The target is the protein component of ribonuclease P from Thermotoga sp.: MTESFTRRERLRLRRDFLLIFKEGESLQNEYFVVLFRKNGLDYSRLGIVVKRKFGKATRRNKLKRWVREIFRRNKGVIPKGFDIVVIPRKKLSEEFERVDFWTIREKLLNLLKRIEG

The starting design is a 92-residue helical minibinder: DKELNKVIDKLSKNLGEINDPDSEMIQLKKDIFDLIKDLRKAVKKGDIEEIEKLLDILAEYSLKVIEILGDAGVPLVERGIELPKIIKRKKQ

The predicted pose of the binder on its target:
């Protein structure tokens, strides 16, 4: 449980995504865009949008699993109380076979640590 | 409103730069341009309620663009975030 990524921590309702798109803020680097909005809870929720043409379903699911694992394992440094959407950028899709997990982790955490409200 | 129209111009430019041959994306681009026309009319009239309704629809379209094209749709989201902030400042 303490290292888990629970069902309630998944941002799945369309209306919650749309609130971020209307009222949120963005951060980005070469690999990721992170959209976020304060949610009023004592924990953060994570949504991931990977475009259809990122690759086959197995590659899209692998990236989603990596992003969820990074979120799950690093809750101590990720601000609580935010709804967060992670969007992989074109450069990541082009380089996915060449980058290792630790590089992806560092790029994503650099953004997640900067979330503030 | 000059500030609102400046952001709407950016939105139109960002949308015009999307040139994907996907038939769903072609239709979506047309629908968003039609939304932009309605948005300009609402801004000219000062119809805040209509503007807010159209921005809800813009958020829906922007999510669809991101689902199809990924980060190419993020500028549309960023323009959609800017407009409500301008409206809130004017309401004070």
């Amino acid at each position: 449980m303490t290292e888990s990524f629970t069902r309630r921590e998944r941002l799945r309702l369309r209306r919650d995504f749309l609130l971020i798109f209307k009222e949120g803020e963005s951060l980005q680097n070469e690999y990721f865009v992170v959209l976020f909005r304060k949610n009023g809870l004592d924990y953060s929720r994570l949504g991931i949008v990977v475009k259809r043409k990122f690759g086959k379903a197995t590659r899209r699911n692998k990236l989603k699993r990596w992003v969820r694992e990074i979120f799950r394992r690093n809750k101590g440094v990720i601000p609580k109380g935010f709804d967060i959407v992670v969007i992989p950028r074109k450069k990541l899709s082009e380089e996915f076979e060449r980058v290792d997990f630790w590089t992806i982790r560092e790029k994503l955490l650099n953004l997640l640590k900067r979330i503030e409200g | 409103d000059k500030e609102l129209n400046k952001v709407i111009d950016k939105l139109s430019k960002n949308l015009g730069e999307i040139n994907d041959p996907d038939s769903e994306m072609i239709q979506l681009k047309k629908d968003i341009f039609d939304l932009i026309k309605d948005l300009r009319k609402a801004v000219k009239k000062g119809d805040i309620e209509e503007i807010e309704k159209l921005l809800d629809i813009l958020a829906e379209y922007s999510l669809k663009v991101i689902e199809i094209l990924g980060d190419a749709g993020v500028p549309l989201v960023e323009r959609g975030i800017e407009l409500p902030k301008i409206i809130k400042r004017k309401k004070q």

The site combines a hydrophobic patch, including target Leu18, Phe21, Val49 and Ile87, with a basic border of target Arg14, Lys22, Arg52, Lys53 and Arg89. Binder helices 3 and 4 cover the patch, and acidic side chains pair with the border. Every structure and every effect on binding described here is computed, not measured. Substitutions are made in the parent, the best design so far, and residues belong to the binder unless marked as the target's.

## Design 1: positions 63, 69 and 81

With tyrosine in place of Leu63, asparagine in place of Leu69 and lysine in place of Ile81, the design comes out level in the prediction. Tyr63 trades target Leu18 for target Phe17, and position 69 stays peripheral. Lys81 still lies against target Phe21 and adds a hydrogen bond to the backbone of target Gly24, while Glu78 loses one to target Gln28. Gains and losses may cancel, and the parent is retained.

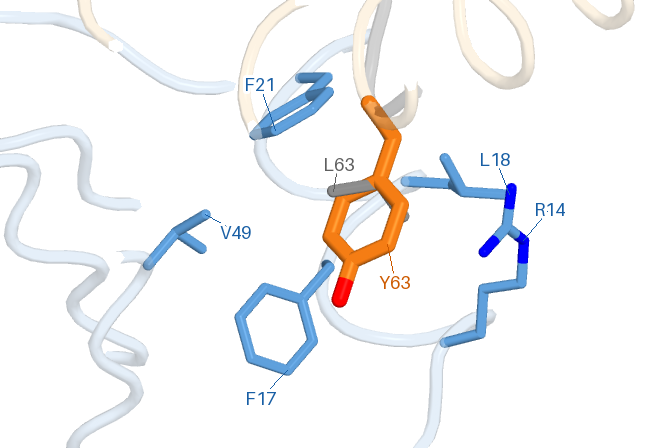
Tyrosine (orange) in place of Leu63 (gray), with target Arg14, Phe17, Leu18 and Phe21 (blue). Here and below, any dashes link polar atoms that lie close in one sampled model; the text counts only contacts that most of the models share.

## Design 2: position 24

Arginine in place of Glu24, in helix 2, is predicted to be harmful. The glutamate forms a salt bridge with target Arg52, whereas the arginine finds no lasting partner, and Glu67 loses its backbone hydrogen bond to the same target residue. A positive charge probably suits this basic border poorly.

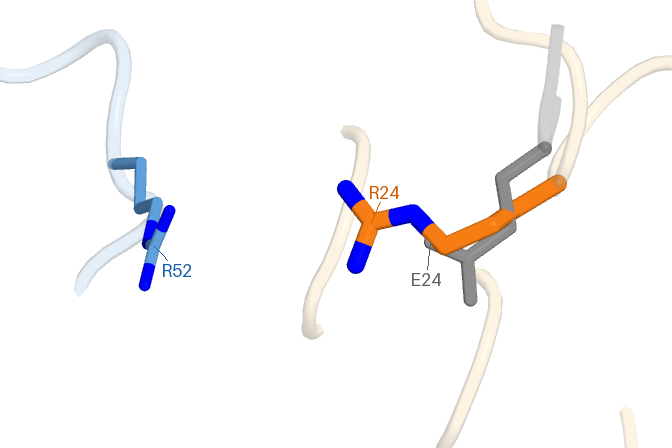
Arginine in place of Glu24, with target Arg52.

## Design 3: positions 63, 66 and 81

Combining tyrosine in place of Leu63, alanine in place of Ile66 and lysine in place of Ile81 puts the design far behind in the prediction. The binder cannot be placed reliably. Since Tyr63 and Lys81 are tolerated in design 1, suspicion falls on Ala66, which is probably too small to replace isoleucine against target Phe21, Val49 and Ile87.

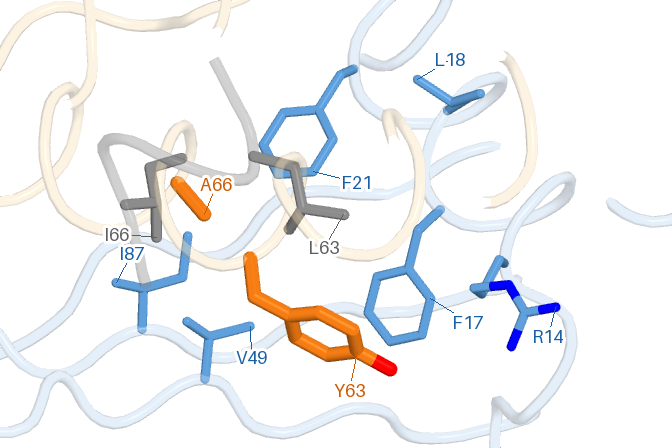
Tyrosine in place of Leu63 and alanine in place of Ile66, with target Phe21, Val49 and Ile87.

## Design 4: positions 67 and 85

Asparagine in place of Glu67 and histidine in place of Lys85 are together predicted to be very harmful. Asn67 keeps the backbone hydrogen bond with target Arg52, and position 85 only grazes the target before and after. The contacts do not explain the result, though losing an acid near a basic surface may contribute.

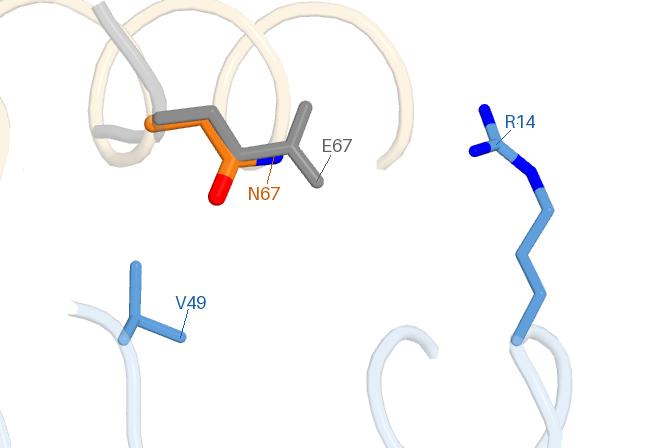
Asparagine in place of Glu67, with target Arg14 and Val49.

## Design 5: positions 56 and 68

Glycine in place of Asp56 with methionine in place of Ile68, both in helix 3, is predicted to be harmless but no improvement, so the parent stays. The salt bridge from Asp56 to target Lys22 disappears, and position 68 remains at the fringe. That bridge appears dispensable, unless the methionine compensates.

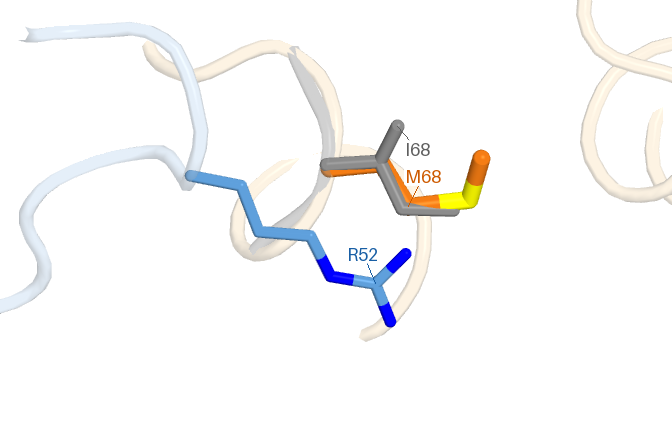
Methionine in place of Ile68, with target Arg52.

## Design 6: position 59

Threonine in place of Ala59 comes out behind in the prediction. The alanine rests against target Lys22, and threonine reaches target Leu18 and Phe21 as well. Despite the added contact, a β-branched side chain may crowd this spot or sit less comfortably in helix 3.

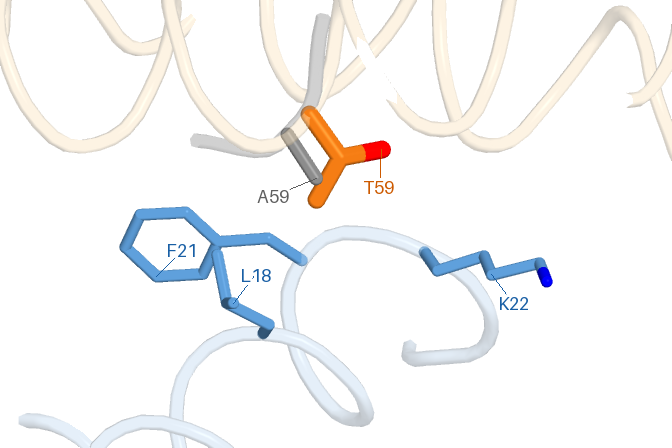
Threonine in place of Ala59, with target Leu18, Phe21 and Lys22.

## Design 7: positions 68, 79 and 81

A design with leucine in place of Ile68, tyrosine in place of Arg79 and methionine in place of Ile81 comes out ahead in the prediction and becomes the parent. In helix 4, Met81 keeps the contacts with target Phe21 and Gly24 and extends to target Glu25, while Ala59 gains target Leu18. Leu68 stays marginal, and position 79 has no persistent partner. The flexible methionine may fit better, and removing a positive charge may help, but neither effect is isolated.

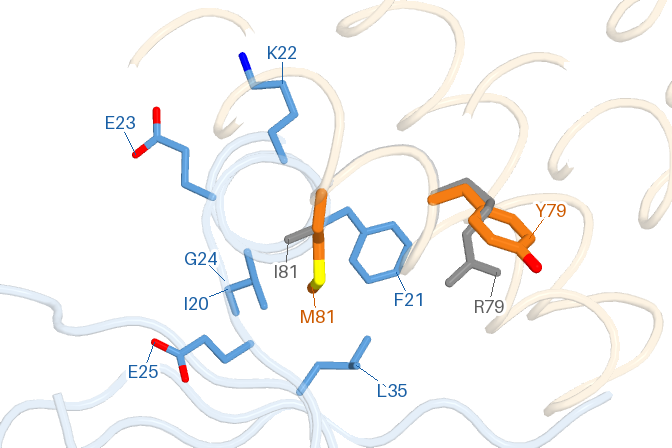
Methionine in place of Ile81 and tyrosine in place of Arg79, with target Phe21, Gly24 and Glu25.

## Design 8: positions 70 and 71

Tyrosine in place of Gly70 and glutamate in place of Asp71 leave the design far behind in the prediction. Tyr70 spreads over target Lys51 and Ile87 through Lys90, and Glu71 preserves the salt bridge with target Arg89. Helix 3 contacts rearrange, however: Glu60 loses target Arg14, and Leu63 leaves target Leu18 and Phe21. The loop between helices 3 and 4 may need glycine's small size or backbone freedom.

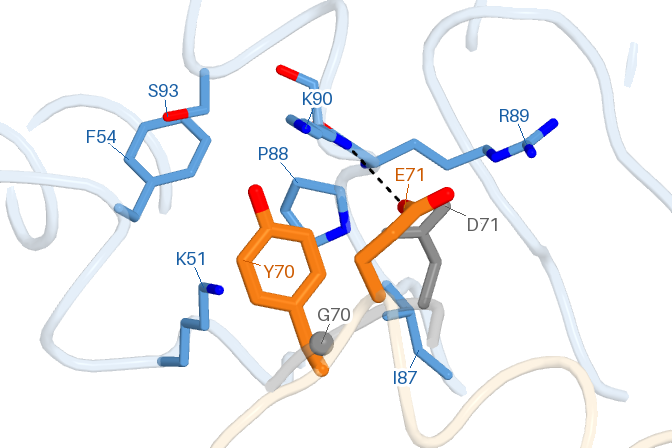
Tyrosine in place of Gly70 and glutamate in place of Asp71, with target Lys51, Ile87, Arg89 and Lys90.

## Design 9: position 77

Glutamate in place of Val77 is predicted to be strongly harmful. The valine, in helix 4, sits against the ring of target Phe21, and the variant has no dependable modelled position on the target. The likely cause is the cost of burying a charge against a hydrophobic surface.

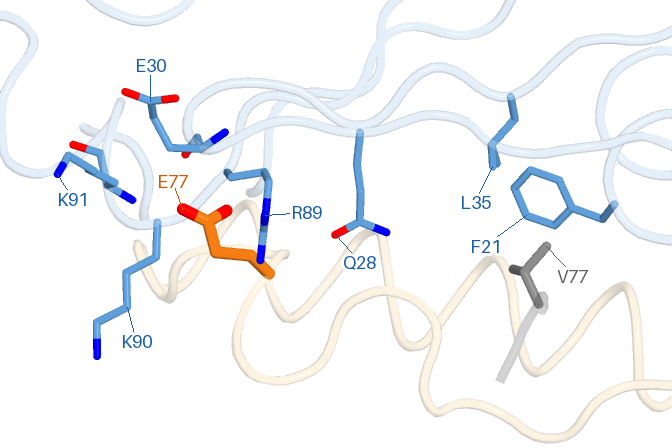
Glutamate in place of Val77, overlaid on the parent's pose, with target Phe21, Gln28 and Leu35.

## Design 10: positions 63 and 77

With phenylalanine in place of Leu63 and glutamine in place of Val77, the design falls far behind in the prediction. Phe63 adds target Phe17, and Gln77 adds target Leu35 and a hydrogen bond to the backbone of target Phe21. Meanwhile, Ala59 and Glu78 lose packing against target Leu18 and Ser26, respectively. Design 9 suggests that polarity at 77 is unwelcome, but the bulkier Phe63 may share responsibility.

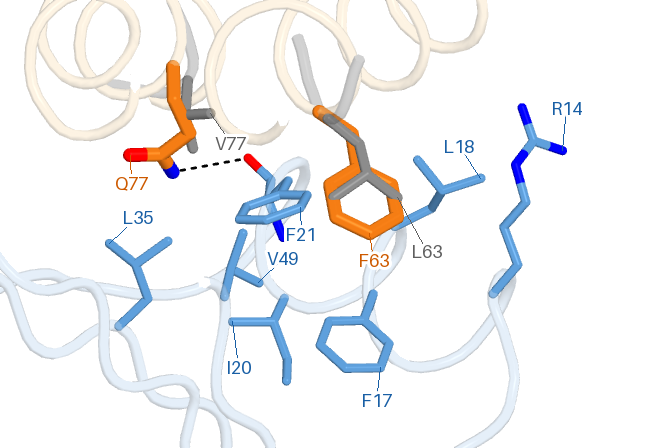
Phenylalanine in place of Leu63 and glutamine in place of Val77, with target Phe17, Phe21 and Leu35.

## Design 11: position 56

Alanine in place of Asp56 is predicted to be helpful and is carried forward. It exchanges the salt bridge with target Lys22 for nonpolar contact with target Leu18. Leu58, Ala59 and Ser62 now meet target Phe21, while Leu63 leaves target Leu18 and Phe21, and Glu60 loses target Arg14. Glycine also removes the bridge in design 5, without benefit, so the gain plausibly comes from alanine's methyl group and its preference for helices.

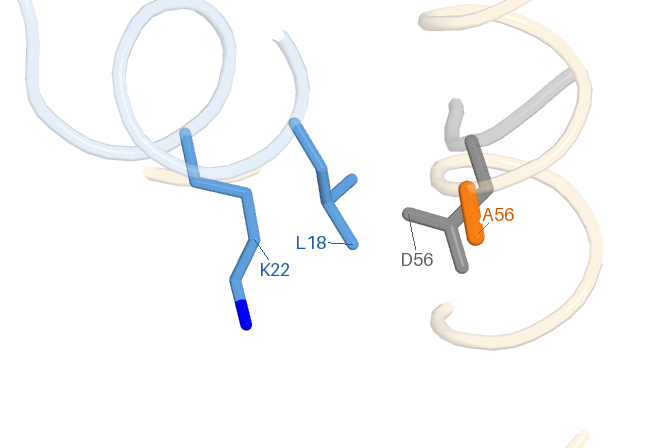
Alanine in place of Asp56, with target Leu18 and Lys22.

## Design 12: position 63

The prediction puts valine in place of Leu63 behind the parent. Leucine now spans target Leu13, Arg14 and Phe17, whereas valine meets target Phe17 and Phe21. Leu58 also loses target Phe21, and Asp20 its bridge to target Lys53. The shorter, branched side chain seems unable to maintain the parent's fit, despite a new bridge from Glu52 to target Lys22.

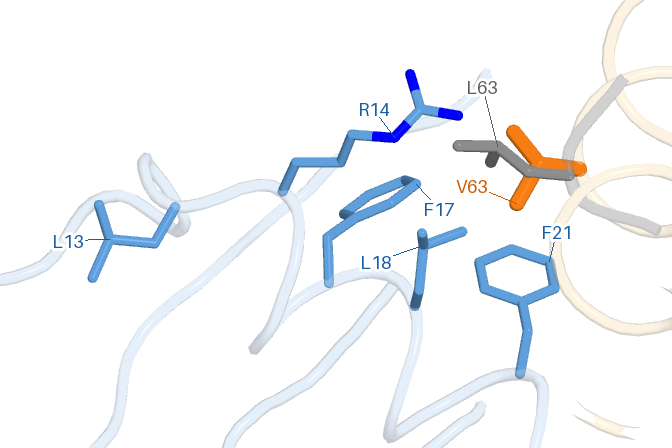
Valine in place of Leu63, with target Leu13, Arg14, Phe17 and Phe21.

## Design 13: positions 63, 67 and 77

Tryptophan in place of Leu63, aspartate in place of Glu67 and aspartate in place of Val77 are jointly predicted to be very harmful. No trustworthy complex emerges. Asp77 puts an acid where valine meets target Phe21, which design 9 suggests could suffice. Tryptophan may also be too large, and Asp67 too short for the parent's salt bridge with target Arg14.

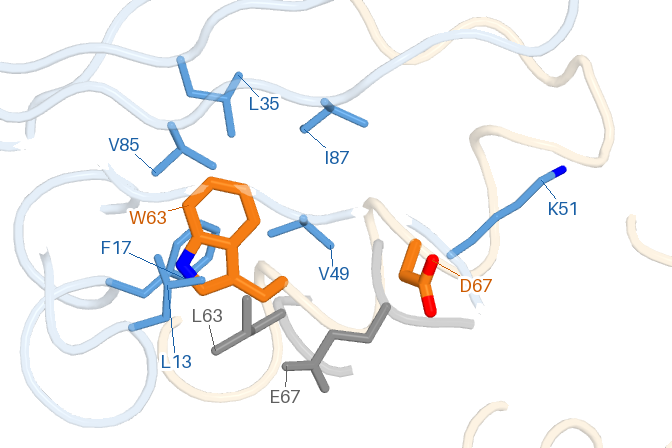
Tryptophan in place of Leu63 and aspartate in place of Glu67, overlaid on the parent's pose, with target Leu13, Phe17 and Val49.

## Design 14: positions 14 and 84

Serine in place of Asn14 with asparagine in place of Pro84 comes out ahead in the prediction, giving a new parent. Position 14, in helix 1, has no stable target contact. Asn84 keeps target Lys22 but gives up target Phe21. Among other shifts, Glu67 regains its backbone hydrogen bond with target Arg52, Val77 reaches target Phe17, and Met81 reaches target Ile20. Removing a proline may relax helix 4, although the two substitutions are not tested apart.

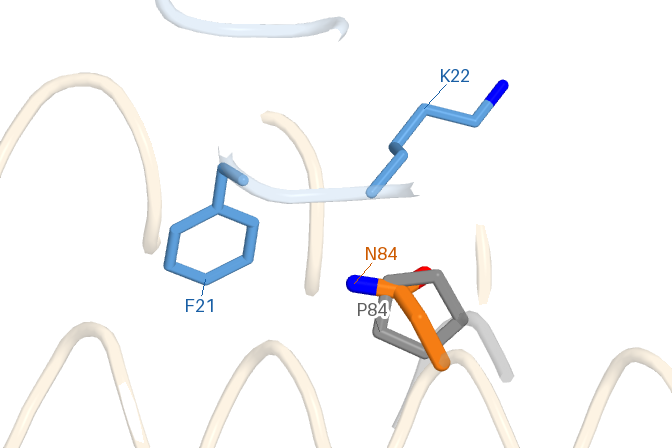
Asparagine in place of Pro84, with target Phe21 and Lys22.

## Design 15: positions 7 and 84

Pairing isoleucine in place of Val7 with arginine in place of Asn84 is predicted to be harmful. Arg84 adds a salt bridge with target Glu23, but Leu58 and Ala59 lose target Phe21 as Leu63 and Ile66 take it up. This rearrangement may outweigh the bridge, or Ile7, away from the interface, may disturb the binder's own packing.

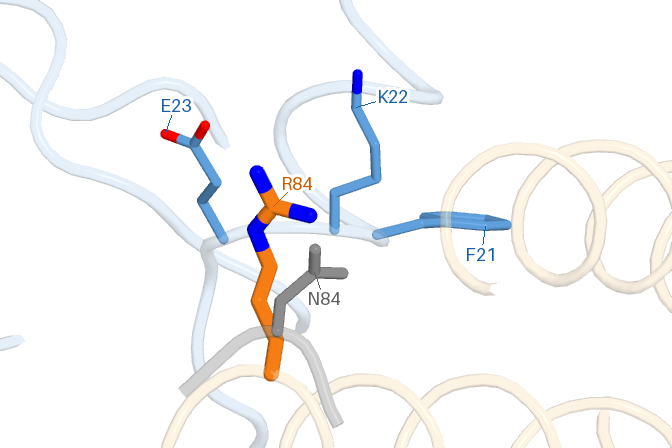
Arginine in place of Asn84, with target Phe21, Lys22 and Glu23.

## Design 16: positions 77 and 80

The design carrying alanine in place of Val77 and serine in place of Gly80 comes out behind in the prediction. Ala77 retains target Phe21 but not target Phe17, and Leu58, Ala59 and Leu63 each lose a hydrophobic partner. Ser80 gains a hydrogen bond to the backbone of target Phe21, which, even with other new contacts, apparently does not make up for the lost packing.

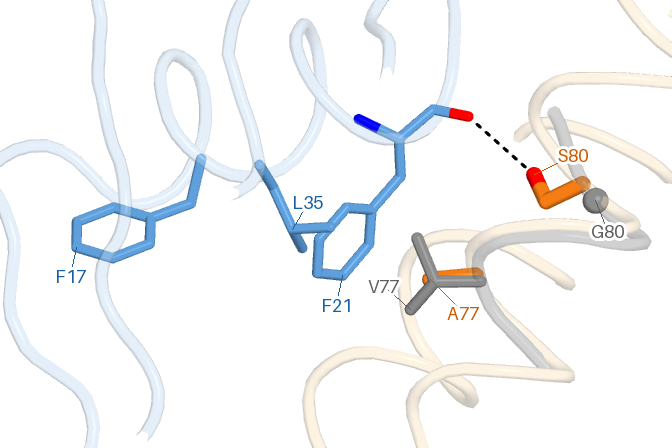
Alanine in place of Val77 and serine in place of Gly80, with target Phe17, Phe21 and Leu35.

## Design 17: positions 63, 69 and 71

Tyrosine in place of Leu63, lysine in place of Leu69 and leucine in place of Asp71 send the design far behind in the prediction. Leu71 forfeits the salt bridge with target Arg89 and the hydrogen bond to the backbone of target Lys90. Lys69 brings a like charge near target Lys53, and Tyr63 loses target Leu13. Poorer charge matching is a plausible cause, though any of the three may contribute.

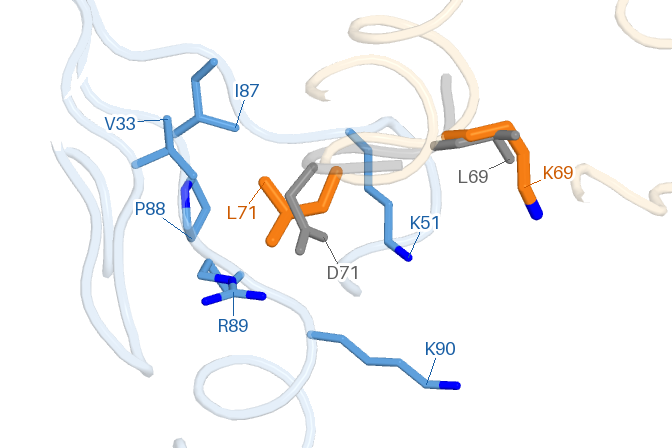
Leucine in place of Asp71 and lysine in place of Leu69, with target Lys51, Pro88, Arg89 and Lys90.

## The final design and the target's preferences

Design 14 is the best overall, far ahead of the start in the prediction and with a confidently modelled interface. It carries Ser14, Ala56, Leu68, Tyr79, Met81 and Asn84: DKELNKVIDKLSKSLGEINDPDSEMIQLKKDIFDLIKDLRKAVKKGDIEEIEKLLAILAEYSLKVIELLGDAGVPLVEYGMELNKIIKRKKQ

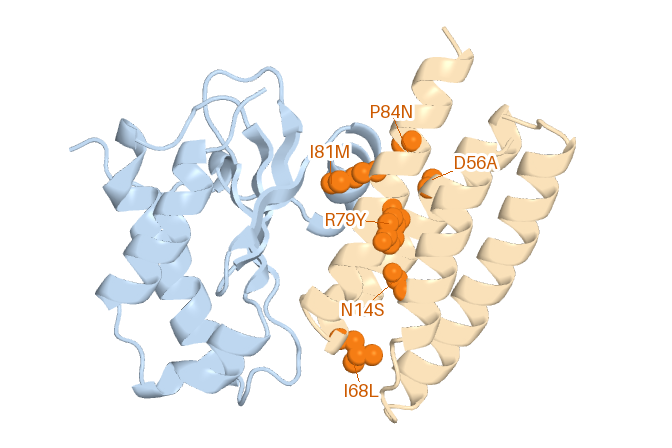
The final complex, with the target pale blue, the binder pale orange and side chains that differ from the start as orange spheres.

The predictions favor a closely fitted nonpolar face on helices 3 and 4. Leu58, Ala59, Val77 and Met81 surround target Phe21, and small alanines at 56 and 59 suit target Leu18. Leucine at 63 reaches target Leu13 and Phe17, while isoleucine at 66 covers target Val49 and Ile87.

Around this core, they favor acids facing the basic border: Asp20 with target Lys53, Asp22 and Glu24 with target Arg52, Glu67 with target Arg14, and Asp71 with target Arg89. Position 56 is an exception, where alanine is preferred to a salt bridge.

Single substitutions argue against an acid at 77, arginine at 24, threonine at 59 and valine at 63. Combined substitutions suggest, less firmly, keeping Gly70 and Val77, and avoiding alanine at 66, lysine at 69, proline at 84 and the loss of acids at 67 or 71. Extra contacts alone are a poor guide, since several designs gain a hydrogen bond or salt bridge and still come out behind in the prediction.